# A minibinder for a carboxypeptidase-like regulatory domain-containing protein

An exposed β-strand edge poses a chemical problem: its backbone offers hydrogen bonds to almost any partner strand, so recognition also depends on side chains that suit the mixed polar and nonpolar surface around it. The target here is a carboxypeptidase-like regulatory domain-containing protein from Weeksellaceae, and the binder has 63 residues. All structures and outcomes are computed predictions, with no affinity measurements behind them.

Target sequence: MKIKFIFFSLLLFSFANSQIISGKIISKENNQVIPYARIGIENENRGALTDENGNYSIDLSNIDTSKKIIVQLGGYLSFEQIVKDFINSNNHTIILKEKVNEIAELKISPKTFESKNIGVKSKAKKMLYGFSSNGSNQAVYREFAIPFSNKKRLKIEKIHLNIAKFKTDKPIVLNFNVYSNKNKQPAESILLENLTTEITEDKIIDGTFTFDLNNYSVWVDKEDFYVSVQVMSGFKGDFGFSAALLRTVFERTFYSNWEKITAGSPAINIDVRIEKEKRPAT

Starting binder: MLKLLAKFKSRFNPDQEIYIELDEDKDELTVKSDDPNGNSSYMSVTSPEDIKIFLKELLKLLK

Predicted starting complex, target first:
């Protein structure tokens, strides 16, 4: 009886106002729409993704409106606004500003480099991280970030993602990110470019999808870092990464706190060029 | 044959339900999280040996 009375009282107050906000995300520099961007509430499992036309629809009902609404995308300055102010705005177009591309490294640096492949290299089909969907455009998939121990300056030349399953009705849009380390978890994005790409079945060669960063400039300083992947588009069917047992991954949904998982990690591995230290001249 | 072994709410997100399923024909354990819109995220592990390793590590996460 007491439990039923509590549920009845909750039903009476469930008619709180809906706060569904729709808009676009656009680039300030060229006024183009920004598709497949993540919008969300700080430290909450609440948000939305922009579609192929840069449109979003976010449910802001029953949240702490003193928190910030956030958009973070590689190559752009973060957008942040207090939710209360965002709801009360006459215009819900979110404008992202490009990061200033700093050319602070020495132009002429006679450095030597070592090429390596590092990360999680499993091609297993019998252990996987999978995603099933019925076609929802608001499908939300977790962001997976794997850790890399690092003490050298390096350039990321390729990101490899090993695929266990690809049975979808259409191509999948992926976003990759690279984060600095703080307190042994992913912190700030270090990207100066937007690493969004489309995966199709014909691009999976021997179970691996490769994003070639030849036309990008993704440098990591002498620090530990994280490489992440997220599915940014809806689809019908089943898609999955190969995984490795007993490897660490960090997960989040939207801008929720990172959760550390040690049972297994998706197979993200990268080709890097590692800057070698020169011996002093004698 | 697919068997549901457990169903419970996520401790970290109480709006999500967690399912643990065993496909006896494939020796495949699946831990999945469903949303109300019919989307799922999951991990699957095949073979009895690998399932044991996976479950042991999951038990550590409950501490």
């Amino acid at each position: 009886m007491k439990i039923k009375f509590i549920f009845f009282s909750l039903l009476l107050f469930s008619f709180a106002n809906s706060q569904i906000i729709s808009g676009k995300i656009i680039s300030k520099e060229n006024n183009q729409v920004i598709p497949y961007a993540r919008i969300g509430i700080e430290n909450e499992n609440r948000g939305a993704l922009t579609d192929e036309n840069g449109n979003y629809s976010i449910d802001l009902s029953n949240i702490d409106t003193s928190k910030k609404i956030i958009v973070q995308l590689g190559g752009y300055l973060s957008f942040e606004q207090i939710v209360k102010d965002f709801i009360n705005s006459n215009n819900h177009t979110i404008i992202l500003k490009e990061k200033v591309n700093e050319i602070a490294e020495l132009k002429i640096s006679p450095k030597t480099f070592e090429s390596k492949n590092i990360g999680v290299k499993s091609k297993a089909k019998k252990m996987l991280y999978g995603f099933s969907s019925n076609g929802s455009n608001q499908a939300v998939y977790r962001e997976f970030a794997i850790p890399f121990s690092n003490k050298k300056r390096l350039k990321i030349e390729k990101i490899h993602l090993n695929i266990a399953k690809f049975k979808t009705d259409k191509p999948i849009v992926l976003n990759f990110n690279v984060y600095s380390n703080k307190n042994k978890q992913p912190a700030e994005s270090i990207l100066l470019e937007n690493l969004t790409t489309e995966i199709t079945e014909d691009k999976i060669i021997d179970g691996t999808f490769t994003f070639d960063l030849n036309n990008y400039s993704v440098w990591v300083d002498k620090e530990d870092f994280y490489v992440s992947v997220q599915v940014m588009s809806g689809f019908k069917g089943d898609f999955g990464f190969s995984a490795a047992l007993l490897r660490t991954v960090f997960e989040r949904t939207f801008y929720s706190n990172w959760e550390k998982i040690t049972a297994g990690s998706p197979a993200i591995n990268i080709d890097v060029r590692i800057e070698k230290e020169k011996r002093p001249a004698t | 044959m697919l068997k549901l072994l457990a169903k419970f709410k996520s401790r970290f997100n109480p709006d999500q339900e967690i399912y643990i399923e065993l496909d006896e024909d494939k020796d495949e354990l699946t831990v999945k999280s469903d949303d109300p819109n019919g989307n799922s995220s999951y991990m699957s592990v095949t073979s009895p040996e690998d399932i044991k390793i996976f479950l042991k590590e999951l038990l550590k996460l409950l501490k």

Binder strand 4 pairs with the target backbone from K126 to S132, while binder helix 1 lies against target L245, L246, T262 and A263. Each mutant is compared with the baseline, the best design so far. Replacements are always in the binder.

## Strand 4 and neighboring loops

The mutant S41E/Y42N/E57Q is computed to be unfavorable. Baseline Y42 rests against target L128, G130 and F131 and hydrogen-bonds to D238, a reach that asparagine probably cannot match. The mutant has no reliable docked structure, so its new contacts are unknown.

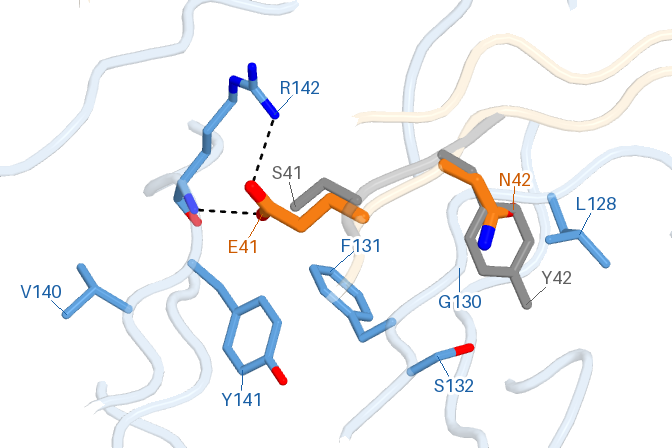
Y42N and S41E near target G130, F131 and R142, with old side chains gray, new ones orange and target residues blue. Dashes in these pictures mark polar contacts in a single prediction; the description keeps to bonds found in a majority of the models.

For F12I/Q16E/Y42K, the computed effect is strongly unfavorable. F12 originally contacts target E259, and Q16 only grazes target N45. Lysine could in principle pair with target D238, but it lacks tyrosine's flat packing surface, and no dependable complex emerges.

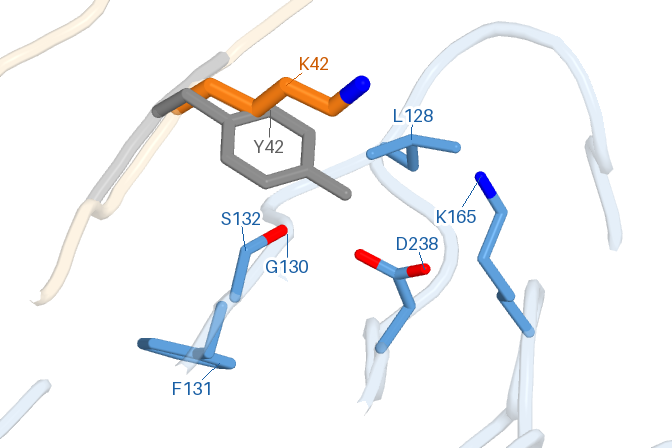
Y42K beside target L128, F131, K165 and D238.

N13F/V45Y/T46Q is also computed to be very unfavorable. In the baseline, N13 is peripheral, V45 touches target M127, and T46 bonds to the backbone of target K126. Losing two β-branched residues may loosen this end of the strand, although the uncertain placement leaves that untested.

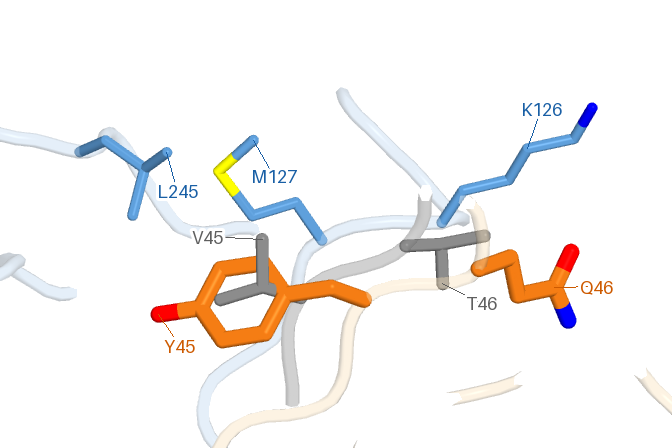
V45Y and T46Q near target K126, M127 and L245.

Combining Y42L, V45L and D50E is computed to be highly unfavorable. Leucine cannot make the tyrosine's hydrogen bond to target D238, and the other replacements lengthen side chains that meet target M127 and L245. Without a credible binding mode, these effects cannot be separated.

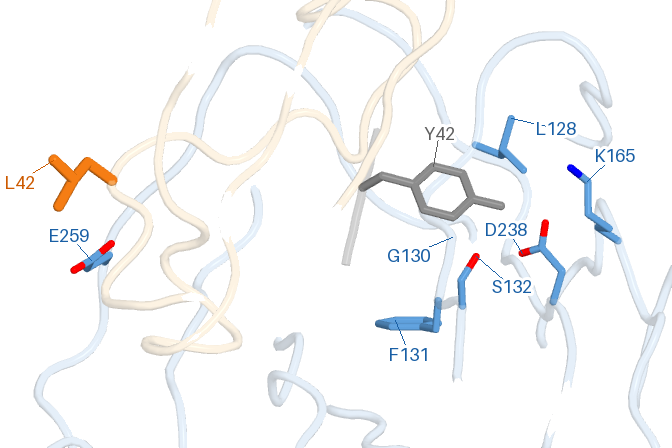
Y42L near target L128, F131 and D238, with the mutant laid onto the baseline pose.

## Helix 1 and the paired strand

N37S/I53N/E57P gives an unfavorable computed result and no trustworthy complex. N37 originally bonds to target N134 through its backbone, while I53 covers target L245 and L246, and E57 hydrogen-bonds to target T262. Asparagine is a poor match for leucines, and proline may disrupt the helix.

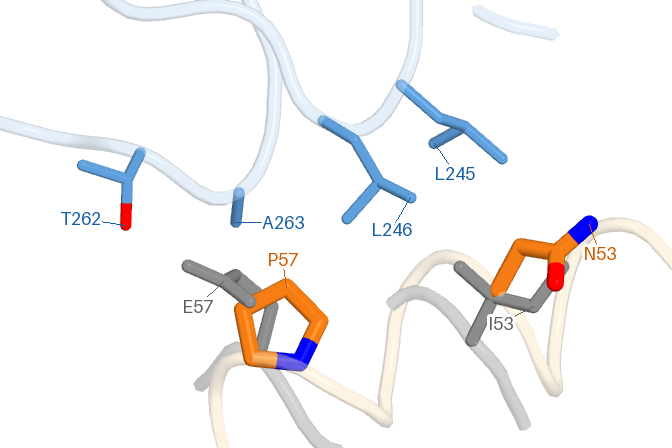
E57P and I53N facing target L245, L246, T262 and A263.

N39T/Y42W/T46H is computed to be about neutral. W42 keeps the packing and backbone pairing, reaches target K165 and G240, and hydrogen-bonds to target S132 instead of D238. T39 gives up target S133 and A139 for Y141, while H46 preserves the bonds to target K126. Gains and losses may cancel, and the starting design remains the baseline.

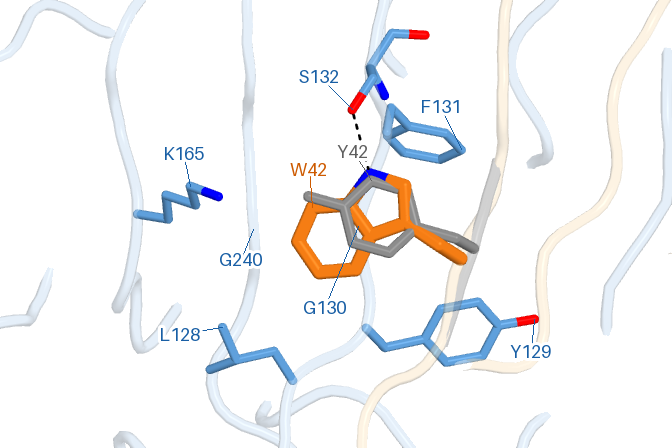
Y42W among target L128, F131, S132, K165 and G240.

The calculation finds F12L/Y42Q/E57H unfavorable. It removes the rings that meet target E259 and F131 and alters the partner of target T262. Reduced aromatic packing is a plausible cause, but the mutant cannot be placed with confidence.

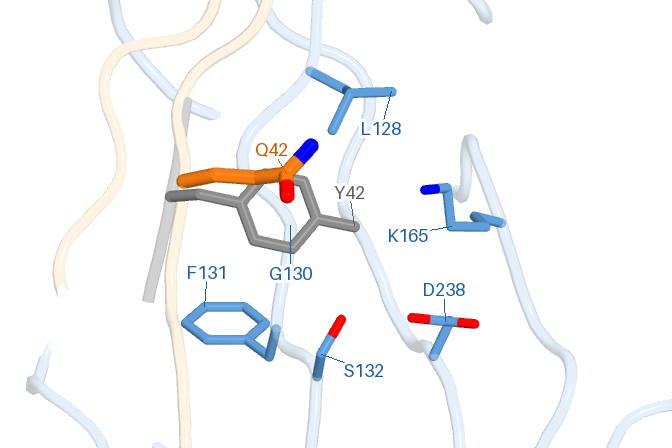
Y42Q near target L128, F131 and D238.

Y42F/M43K/T46V is computed to be markedly unfavorable, with no settled pose. Phenylalanine retains a ring but lacks the hydroxyl for target D238, and valine removes a hydroxyl beside target K126. Lysine puts a charge where M43 lies against target Y129 and G264, which may be costly if buried.

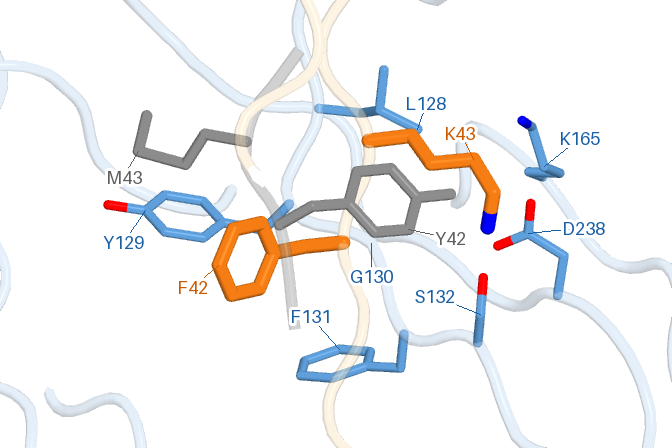
Y42F and M43K near target Y129, F131 and D238, with the mutant laid onto the baseline pose.

With Y42K/M43K/F54I, the prediction is again very unfavorable. Adjacent lysines replace packing residues on both faces of the strand, and isoleucine removes the ring against target L245 and A263. Lost nonpolar contact could explain the result, though the docking is too uncertain to show it.

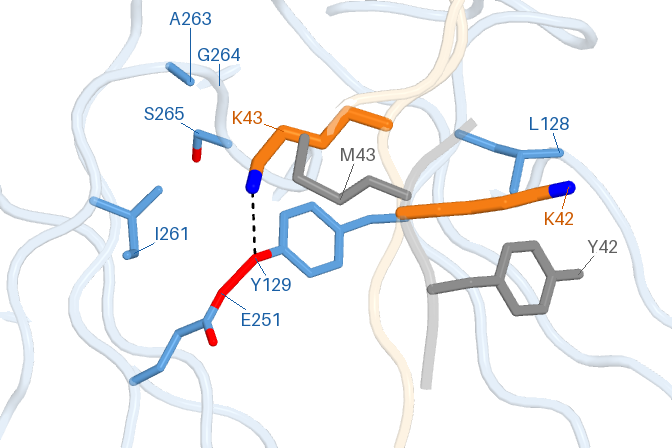
Y42K and M43K near target L128, Y129, I261 and G264.

## Side chains along strand 4

N39Y/S44V/I53W is computed to be strongly unfavorable. Larger side chains replace N39, which hydrogen-bonds to target S133, S44 beside target L128, and I53 on the target's leucine pair. Crowding is possible, but no reliable structure is available to confirm it.

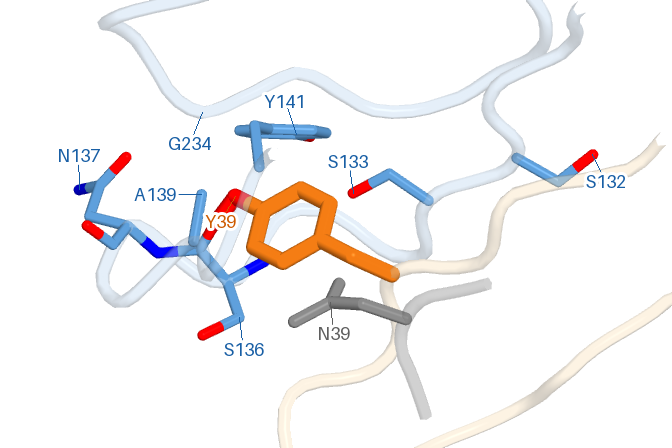
N39Y near target S133, A139 and Y141.

The pair S41V/M43Y is computed to be strongly favorable. S41 only skims the target, whereas V41 fits against target Y129, F131 and R142. Y43 keeps the methionine's partners, adds target M127 and I261, and hydrogen-bonds to the backbone of target G264. Binder G38 also pairs with target N134, although Y42 loses target L128. Both replacements probably fill this face of the sheet more completely, and both enter the baseline.

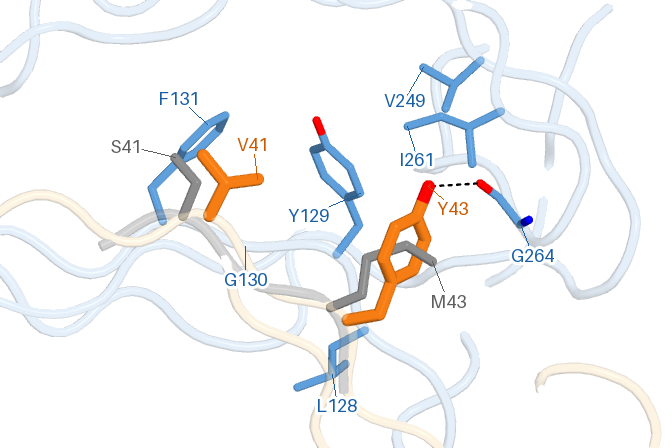
M43Y and S41V against target Y129, F131, I261 and G264.

A large unfavorable change is computed for N39R/I53M, which has no convincing pose. Baseline N39 hydrogen-bonds to target S133 and the backbone of V140. Arginine may be too long for that arrangement, and flexible methionine may fit target L245 and L246 less well than isoleucine.

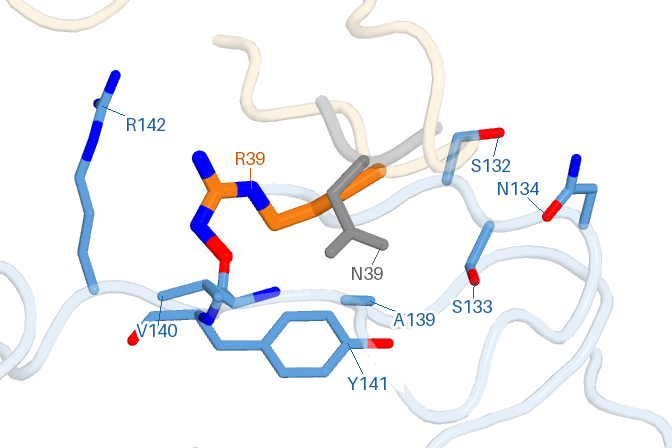
N39R near target S133, V140 and R142.

## Strand 3 and the helix surface

S33R/Y42W/L61M is computed to be favorable. R33 trades serine's hydrogen bond to target R142 for a salt bridge with target E251, despite lying near the like charge of R142. Binder D35 gains a salt bridge to that arginine. W42 restores contact with target L128 and exchanges the D238 bond for one to S132, while M61 stays on target I261. All three carry forward, with their individual contributions unresolved.

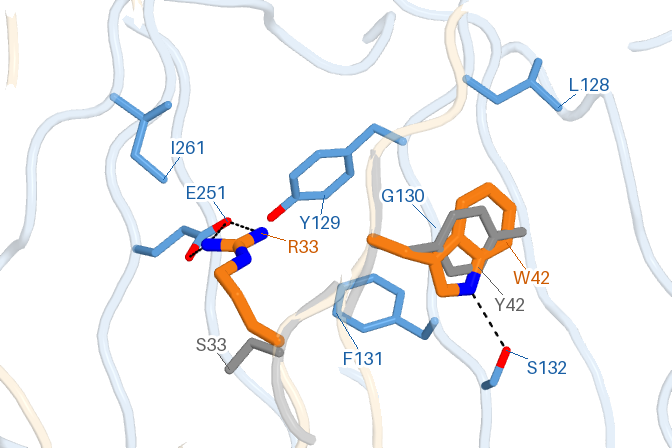
Y42W and S33R with target L128, F131, S132 and E251.

R33P/D50E/I53L proves highly unfavorable in the calculation and yields no secure placement. Proline removes the charge that pairs with target E251, along with a strand backbone NH. The other replacements are conservative, but they may disturb the fit around target L245.

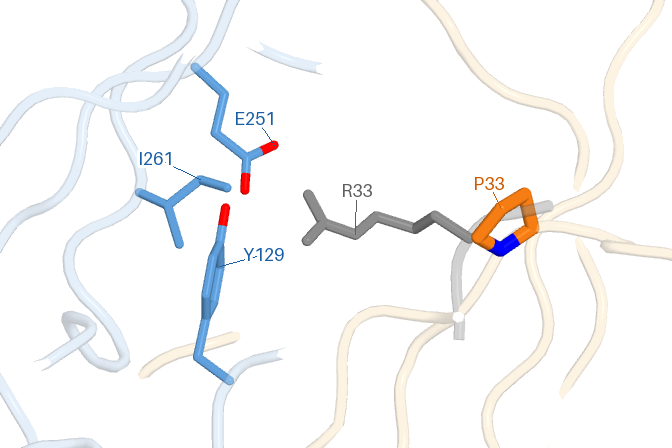
R33P near target Y129, E251 and I261, with the mutant laid onto the baseline pose.

The computed effect of N37F/E57Q/M61D is favorable. F37 gives up a hydrogen bond to the backbone of target Q138 and lies across Q138 and V140. Q57 retains the glutamate's contacts, so it is unlikely to explain the first mutant's result by itself. D61 keeps target I261 and adds hydrogen bonds to target T262 and the backbone of T262 and A263. Neutralizing position 57 may ease the arrival of this nearby carboxylate. All three are retained.

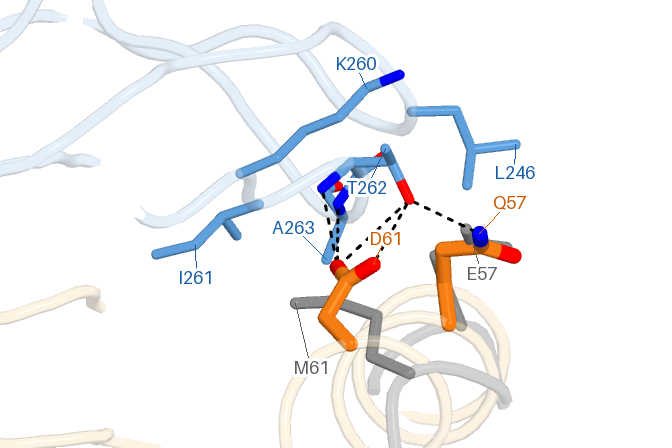
M61D and E57Q against target I261, T262 and A263.

## What the target asks of a binder

This last mutant is the best overall, with a confidently modelled interface, and is computed to be far more favorable than the start. It carries S33R, N37F, S41V, Y42W, M43Y, E57Q and L61D.

Final binder: MLKLLAKFKSRFNPDQEIYIELDEDKDELTVKRDDPFGNSVWYSVTSPEDIKIFLKQLLKDLK

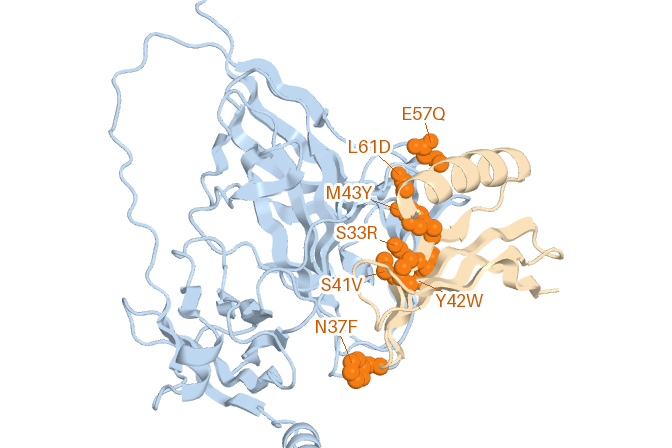
The final complex, with the target pale blue, the binder pale orange and side chains that differ from the start as orange spheres.

The predictions favor a binder strand, spanning positions 38 to 46, that pairs with the target backbone from N134 to K126. It suits a compact nonpolar residue at 41, tyrosine at 43, and tryptophan or tyrosine at 42, where each combines a ring with a hydrogen-bond donor. Asparagine at 39 serves target S133, and valine at 45 meets target M127.

On the helix, the models favor I53 and F54 against the target's L245 patch, with polar partners for target T262 at 57 and 61. Arginine at 33 complements target E251, and phenylalanine at 37 covers target Q138 and V140.

Because every mutant combines replacements, the cautions are provisional. The predictions argue against nonaromatic residues at 42, lysine at 43, bulky residues at 39, replacing I53, and proline within the strands or helix.